The binding site on C-type lectin domain family 2 member D-like, from Durocryptodira, posed a mixed chemical problem. Built mostly from loops, it placed aromatic and aliphatic side chains among acidic and basic ones, so a binder had to cover nonpolar surface without leaving nearby charges stranded from water. A nanobody was varied against this site, each candidate being made from the baseline, the best design up to that point. All structures and outcomes came from computation and the scoring of modelled interfaces, and none was measured.

Target sequence, possibly a single domain of the protein: VALKLGFDPPRSPAVPWCPDGWVGYLGKCYYFSEAEGNWTFSQSNCSSFGASLATIDTLPEKAFMLRYKGLSEHWIGLRREEGEPWRWVNGAEFNNLFEIRANGNCAYLNDKAVGSSWCHTLRNWICAQRDAYTKD

Starting nanobody: QVQLQESGGGLVQPGGSLRLSCAASGSISSIAMMGWYRQDPGKGRELVALINSRGTTLYAGSVKGRFTISRDNAKNTVYLEMSSLKPEDTAVYYCNAEVLIGRFSDEQFWGQGTQVTVSS

In silico complex, binder last:
């Protein structure tokens, strides 16, 4: 898959790539919350838009998310049950694409990397969904 | 090492009020989150209220409108103002702090707990 900004031709002028307030990147739309919440609340909020907490499939995607989120820590859609492997919200097992620091059960992006902490910590969050042109 | 010291628990009549305090001391670089949990015998700890360093709060539904969490960042202290207390609020209340140790580690610390008993 070519890594490009999410604004490619051909596009329908009447149907925007992403909803207002969302940022497009390579076939996905991302929402960077202004509010803070725990991991579960964050996932529920994303689900109310038909999205989920963001998954990360490639290192360029991770870099994009780190740049756009700014300095605040943001939850992502990666968690584990105590003592079990990390799993994305879409059900896929984590493939060790990047290191997850610390010993928590819910993952977040800090200013440069992925950390983990208690799932009840109040942070901003990132939702993601496929853009309008890739949904059918 | 971080230590948490709770105070303010006790016996109170239904409809009464209590103020819990929890002070953090020790080797503290920054405290990202402070909060209160409670536990009935034979059950797991239930979230009561959380507050982060920016003042964002979250309350359990069962206490919303009756309890108020606040923190004094200069004193590394969190407070829980409890009003309109009910018998079902009876529990051991535990203070919790999430402390950032270095840039990539988060550590959780718990107090010893303070008993709150609401009975006539």

Residues were numbered sequentially along each chain, not by an antibody scheme. In the starting model, the binder's CDR2 met target Glu36, His120 and Leu122, while CDR1 rested on target Thr121 and Leu122. CDR3 and the framework shared target Trp118, and the middle of CDR3 reached target Arg101 and the stretch from Asn110 to Ala113.

The first candidate combined N96D and E98Y in CDR3, where Asn96 had lain against target Trp118 and Glu98 had hydrogen-bonded to target Thr121. It was inferior by the score and could not be placed reliably. A carboxylate beside the indole may have been costly to desolvate, although the two swaps were not separated.

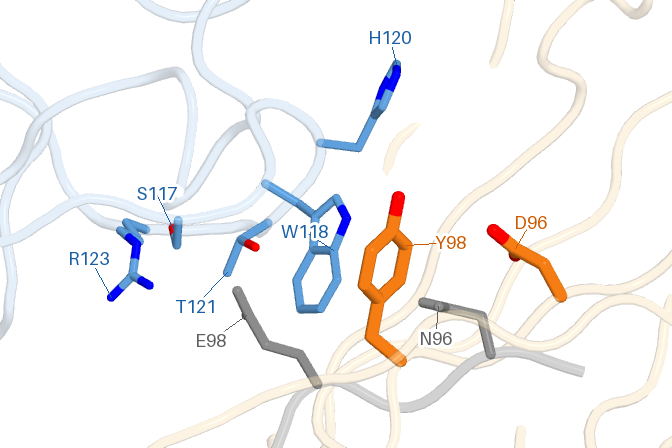
N96D and E98Y near target Trp118, His120 and Thr121, with old side chains in gray, new ones in orange and target residues in blue. Only one of the repeated predictions is pictured each time, with dashes for its possible hydrogen bonds; only those that persist from model to model count as bonds in the text.

T56D and S105T came next. Binder Thr56 in CDR2 had hydrogen-bonded to target Glu36 and touched Leu122, whereas binder Ser105 in CDR3 only grazed target Ala102. The pair was predicted to be deleterious, and no dependable binding mode emerged. Aspartate probably replaced a hydrogen-bond donor with a charge that repelled Glu36.

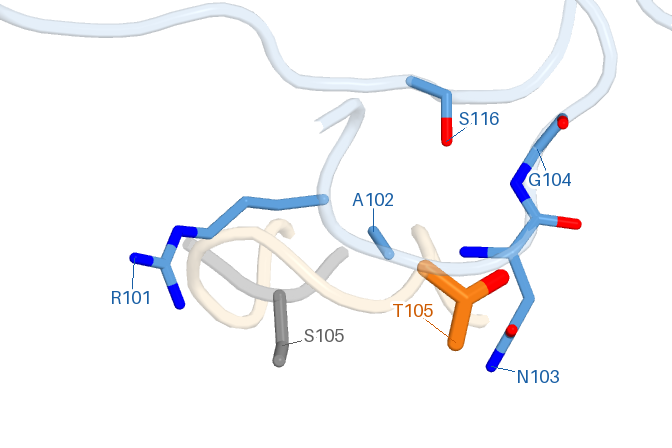
S105T, superimposed on the earlier design's pose, near target Arg101, Ala102 and Asn103.

The single swap N52R altered a CDR2 asparagine that hydrogen-bonded to target Glu36 and sat against Leu122. This candidate scored as inferior to the baseline, and its placement was uncertain. Although arginine complements glutamate in charge, it may have been too long for a position already within reach of the carboxylate.

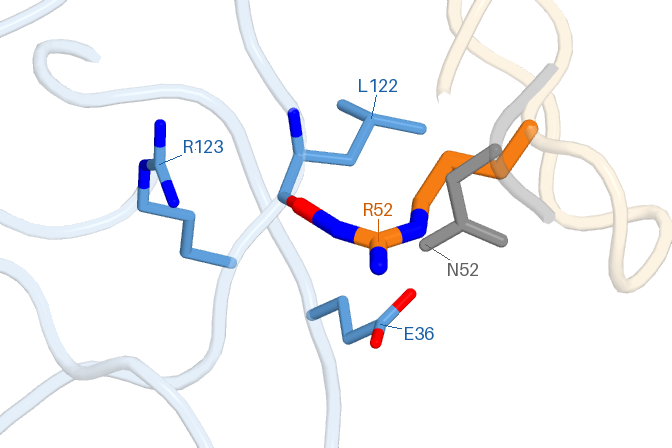
N52R with target Glu36, Leu122 and Arg123.

Another candidate carried R54Q, T56S and D106E. In CDR2, Arg54 had formed a salt bridge with target Glu36 alongside the Thr56 hydrogen bond; in CDR3, Asp106 had brushed target Ala102 and Ser117. The predicted effect was deleterious. No trustworthy complex was obtained, but removing the positive partner of Glu36 was a plausible cause.

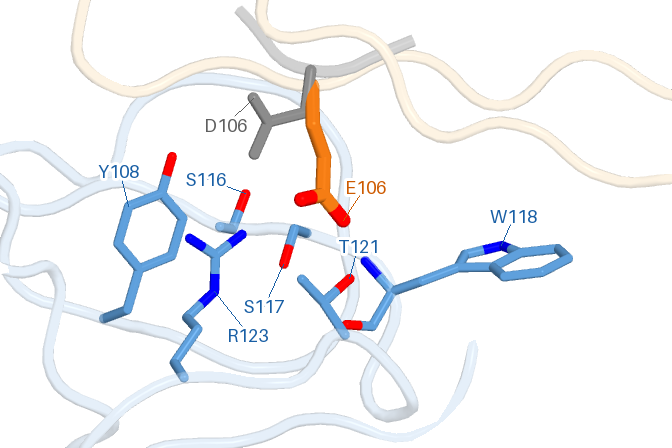
D106E, overlaid on the earlier design's pose, near target Tyr108, Ser117 and Arg123.

L100R and R103S were then made in CDR3. Leu100 had no persistent target contact, while Arg103 had a salt bridge to target Asp111, a backbone hydrogen bond to Asn110 and contact with Lys112. Superior by the score, this candidate became the baseline. Binder Arg100 now formed a salt bridge with target Glu73, despite the like charge of target Arg123 nearby, and binder Ser103 only skimmed target Tyr108 and Asn110. Giving an idle position an ion pair probably supplied the gain.

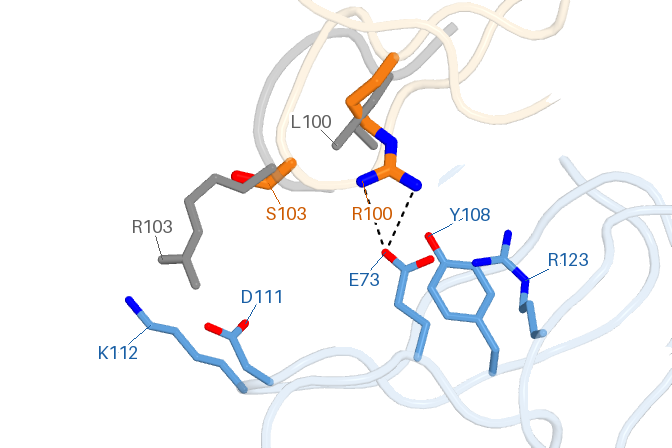
L100R and R103S with target Glu73, Asp111, Lys112 and Arg123.

With both swaps carried forward, L50F and R54K were introduced in CDR2, where Leu50 had rested on target His120 and Arg54 had paired with target Glu36. The result was inferior by the score. Lys54 kept the salt bridge, but Phe50 made no lasting contact; binder Leu47 met His120 instead, and binder Asp106 hydrogen-bonded to target Tyr108. The rigid ring may have fitted poorly, or lysine may have been an imperfect substitute for arginine.

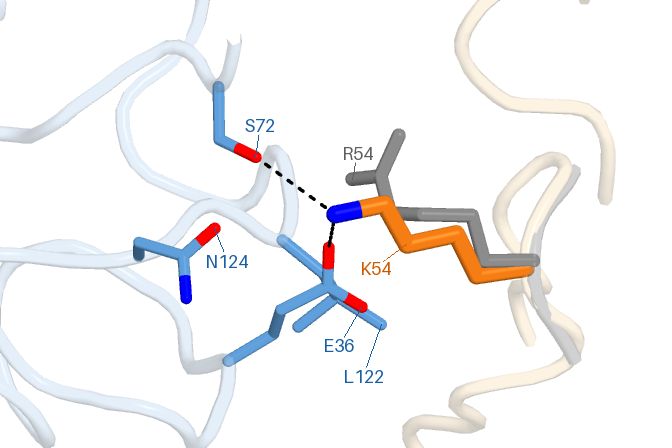
R54K with target Glu36, Ser72 and Leu122.

T56D was next paired with E98N, changing the binder residues that hydrogen-bonded to target Glu36 and Thr121, respectively. The combination was predicted to be strongly deleterious and gave no credible docking arrangement. Repulsion between binder Asp56 and target Glu36 was again a likely factor, and the shorter Asn98 may have added to the loss.

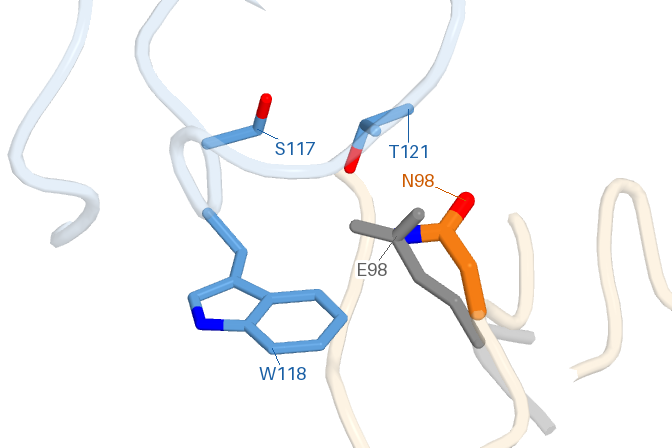
E98N with target Ser117, Trp118 and Thr121.

N52T and R54I replaced two CDR2 partners of target Glu36, the hydrogen-bonding Asn52, which also touched target Leu122, and the salt-bridging Arg54. By the score, the candidate was far inferior, and its contacts could not be assigned. Isoleucine can neither pair with a carboxylate nor donate a side-chain hydrogen bond, and threonine has less reach than asparagine, so Glu36 was probably left poorly satisfied.

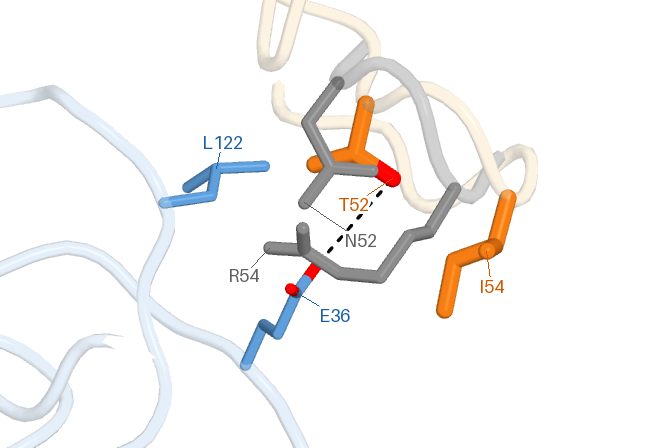
N52T and R54I with target Glu36 and Leu122.

L50T, D106E and Q108W were applied together. In the baseline, binder Leu50 contacted target His120, binder Asp106 formed a salt bridge with target Arg123, and Gln108 of CDR3 lay on target Trp118. A large deleterious effect was predicted, with no well-defined complex. Lost nonpolar surface, a displaced ion pair or crowding by the new indole could each have contributed.

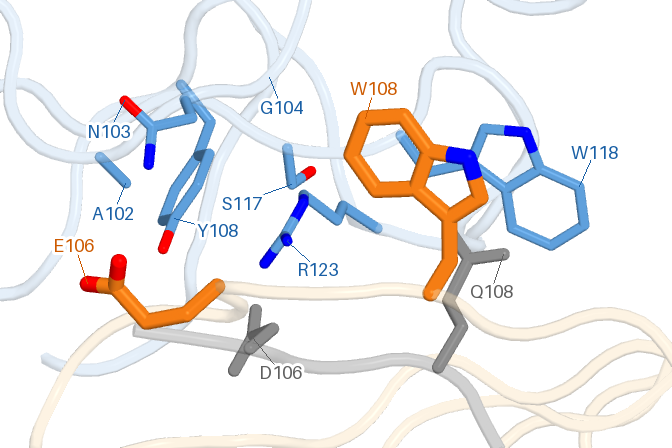
D106E and Q108W with target Tyr108, Trp118 and Arg123.

E98I, made alone, removed the glutamate that touched and hydrogen-bonded to target Thr121. It scored as inferior. Ile98 leaned on target His120 instead, as did binder Met33, while binder Gln108 hydrogen-bonded to that histidine and binder Asn96 lost its packing against target Trp118. The new contacts apparently did not repay the lost polar anchor and the reduced coverage of the indole.

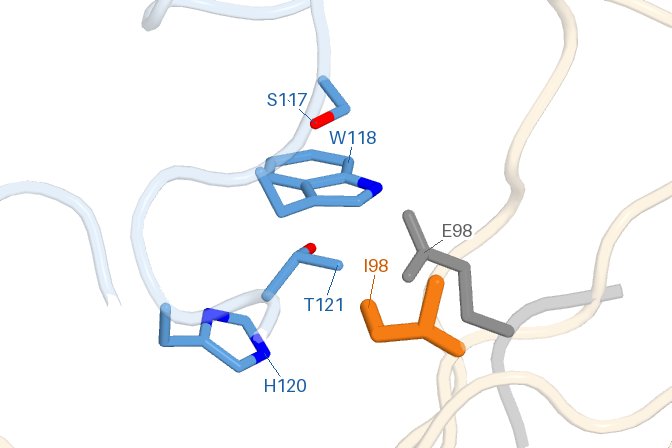
E98I with target Trp118, His120 and Thr121.

S103R restored the original arginine in place of a serine that made only glancing contact with target Tyr108 and Asn110. The swap was predicted to be neutral, and the baseline kept serine. Arg103 merely brushed target Asn110, Asp111 and Lys112, without recovering its salt bridge. Because this candidate differed from the start only by L100R, it pointed to that swap as the source of the earlier gain.

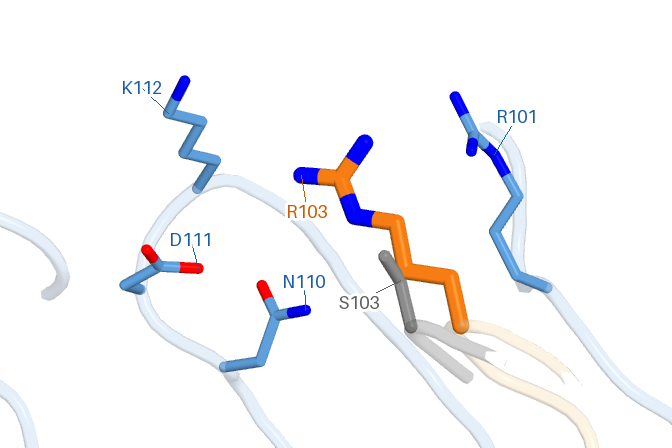
S103R with target Asn110, Asp111 and Lys112.

Q108H exchanged the CDR3 glutamine lying on target Trp118 for histidine. The candidate was superior by the score and was adopted as the baseline. His108 stayed on the indole, where a compact aromatic ring may have fitted better than a flexible amide. The adjoining loop also engaged more closely: binder Ser103 and Ser105 gained backbone hydrogen bonds to target Asn110 and Tyr108, respectively, and binder Asp106 settled against target Ala102.

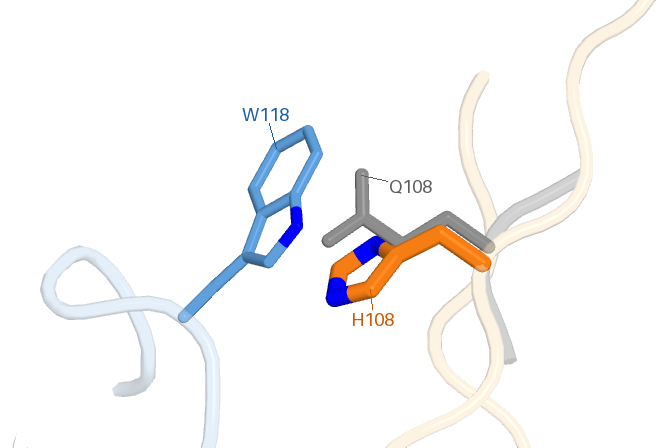
Q108H with target Trp118.

T57A and S103N followed. Thr57 in CDR2 had scarcely reached target Leu122, and binder Ser103 held the backbone hydrogen bond to target Asn110. The prediction was strongly deleterious. Ala57 remained marginal to the interface, and Asn103 had no consistent partner. These small changes in contact did not explain so large a loss.

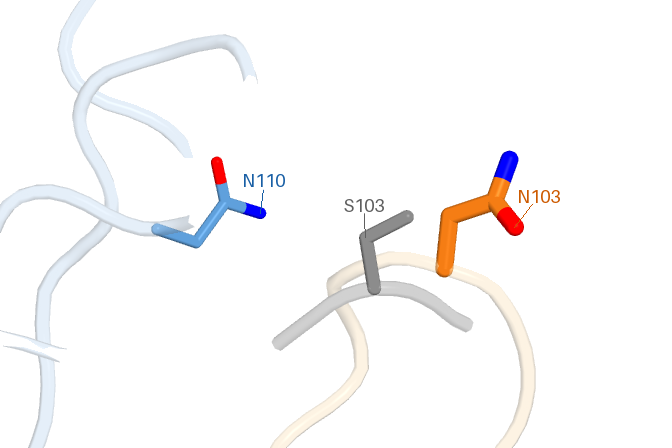
S103N with target Asn110.

A further candidate combined L58A, N96F and E98Y. Leu58 in CDR2 had lain against target Leu122, binder Asn96 by now only grazed target Trp118, and binder Glu98 still hydrogen-bonded to target Thr121. The set was predicted to be beneficial, and all three swaps entered the baseline. Ala58 retained contact with Leu122. Phe96 and Tyr98 both pressed against Trp118, and the tyrosine also hydrogen-bonded to its backbone. Binder Leu47 and Leu50 now each touched target Trp118 and His120, although the loop contacts gained with Q108H disappeared. Fuller enclosure of the indole probably explained the gain, but no single swap could be credited. The contrast with the first candidate suggested that the value of Tyr98 depended on its surroundings, perhaps on having phenylalanine rather than aspartate at position 96.

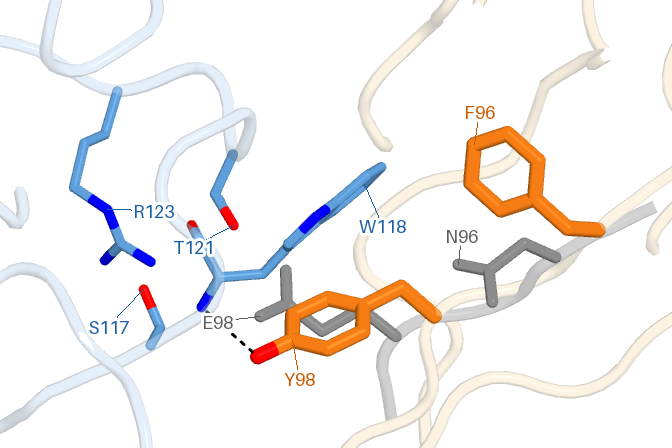
N96F and E98Y with target Ser117, Trp118 and Thr121.

L50F, R54S and R100S were then tried together. Binder Leu50 had spanned target Trp118 and His120, while binder Arg54 and Arg100 had formed salt bridges with target Glu36 and Glu73, respectively. The candidate was far inferior by the score and lacked a reliable bound position. Serine could sustain neither ion pair, which probably accounted for much of the loss, and Phe50 may again have fitted badly.

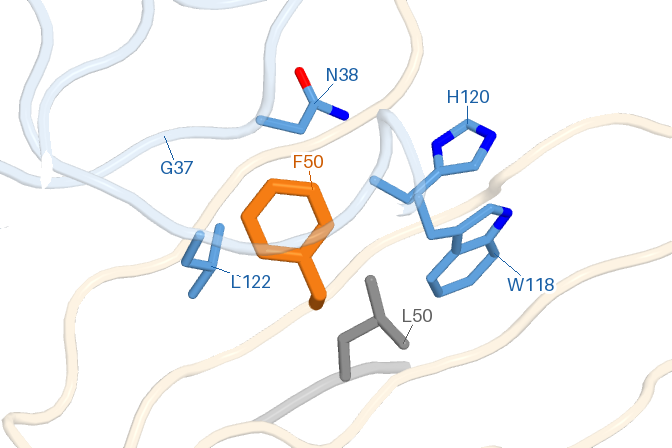
L50F with target Trp118, His120 and Leu122.

The best design overall carried L58A, N96F, E98Y, L100R, R103S and Q108H. It was far superior to the start by the score, and its interface was predicted with moderate confidence.

Final nanobody: QVQLQESGGGLVQPGGSLRLSCAASGSISSIAMMGWYRQDPGKGRELVALINSRGTTAYAGSVKGRFTISRDNAKNTVYLEMSSLKPEDTAVYYCFAYVRIGSFSDEHFWGQGTQVTVSS

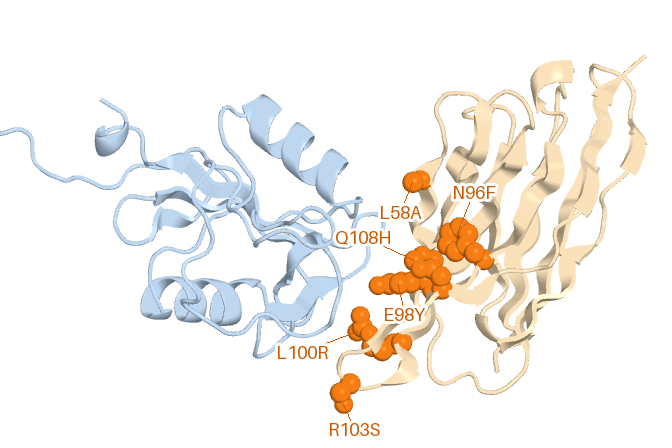
The whole final complex, with the target in pale blue, the binder in pale orange and side chains that differ from the start as orange spheres.

Taken together, the predictions favored a binder that enclosed target Trp118 and supplied partners for two target glutamates. Around the indole, they favored rings at binder positions 96, 98 and 108, with a hydrogen-bonding group at 98, supported by leucines at 47 and 50 that also reached target His120. Target Glu36 was best served by short neutral donors at binder positions 52 and 56 together with Arg54, and target Glu73 by binder Arg100. Binder Met33 and Ala58 covered target Leu122, and binder Phe104 lay on target Arg101, although positions 33 and 104 were never varied. Position 103 accepted serine or arginine about equally.

The predictions disfavored arginine at binder position 52 and isoleucine at 98, each tested alone. With less certainty, because the swaps came in combinations, they also disfavored aspartate at 56 or 96, replacement of Leu50 or Arg54, serine at 100, asparagine at 103 and tryptophan at 108.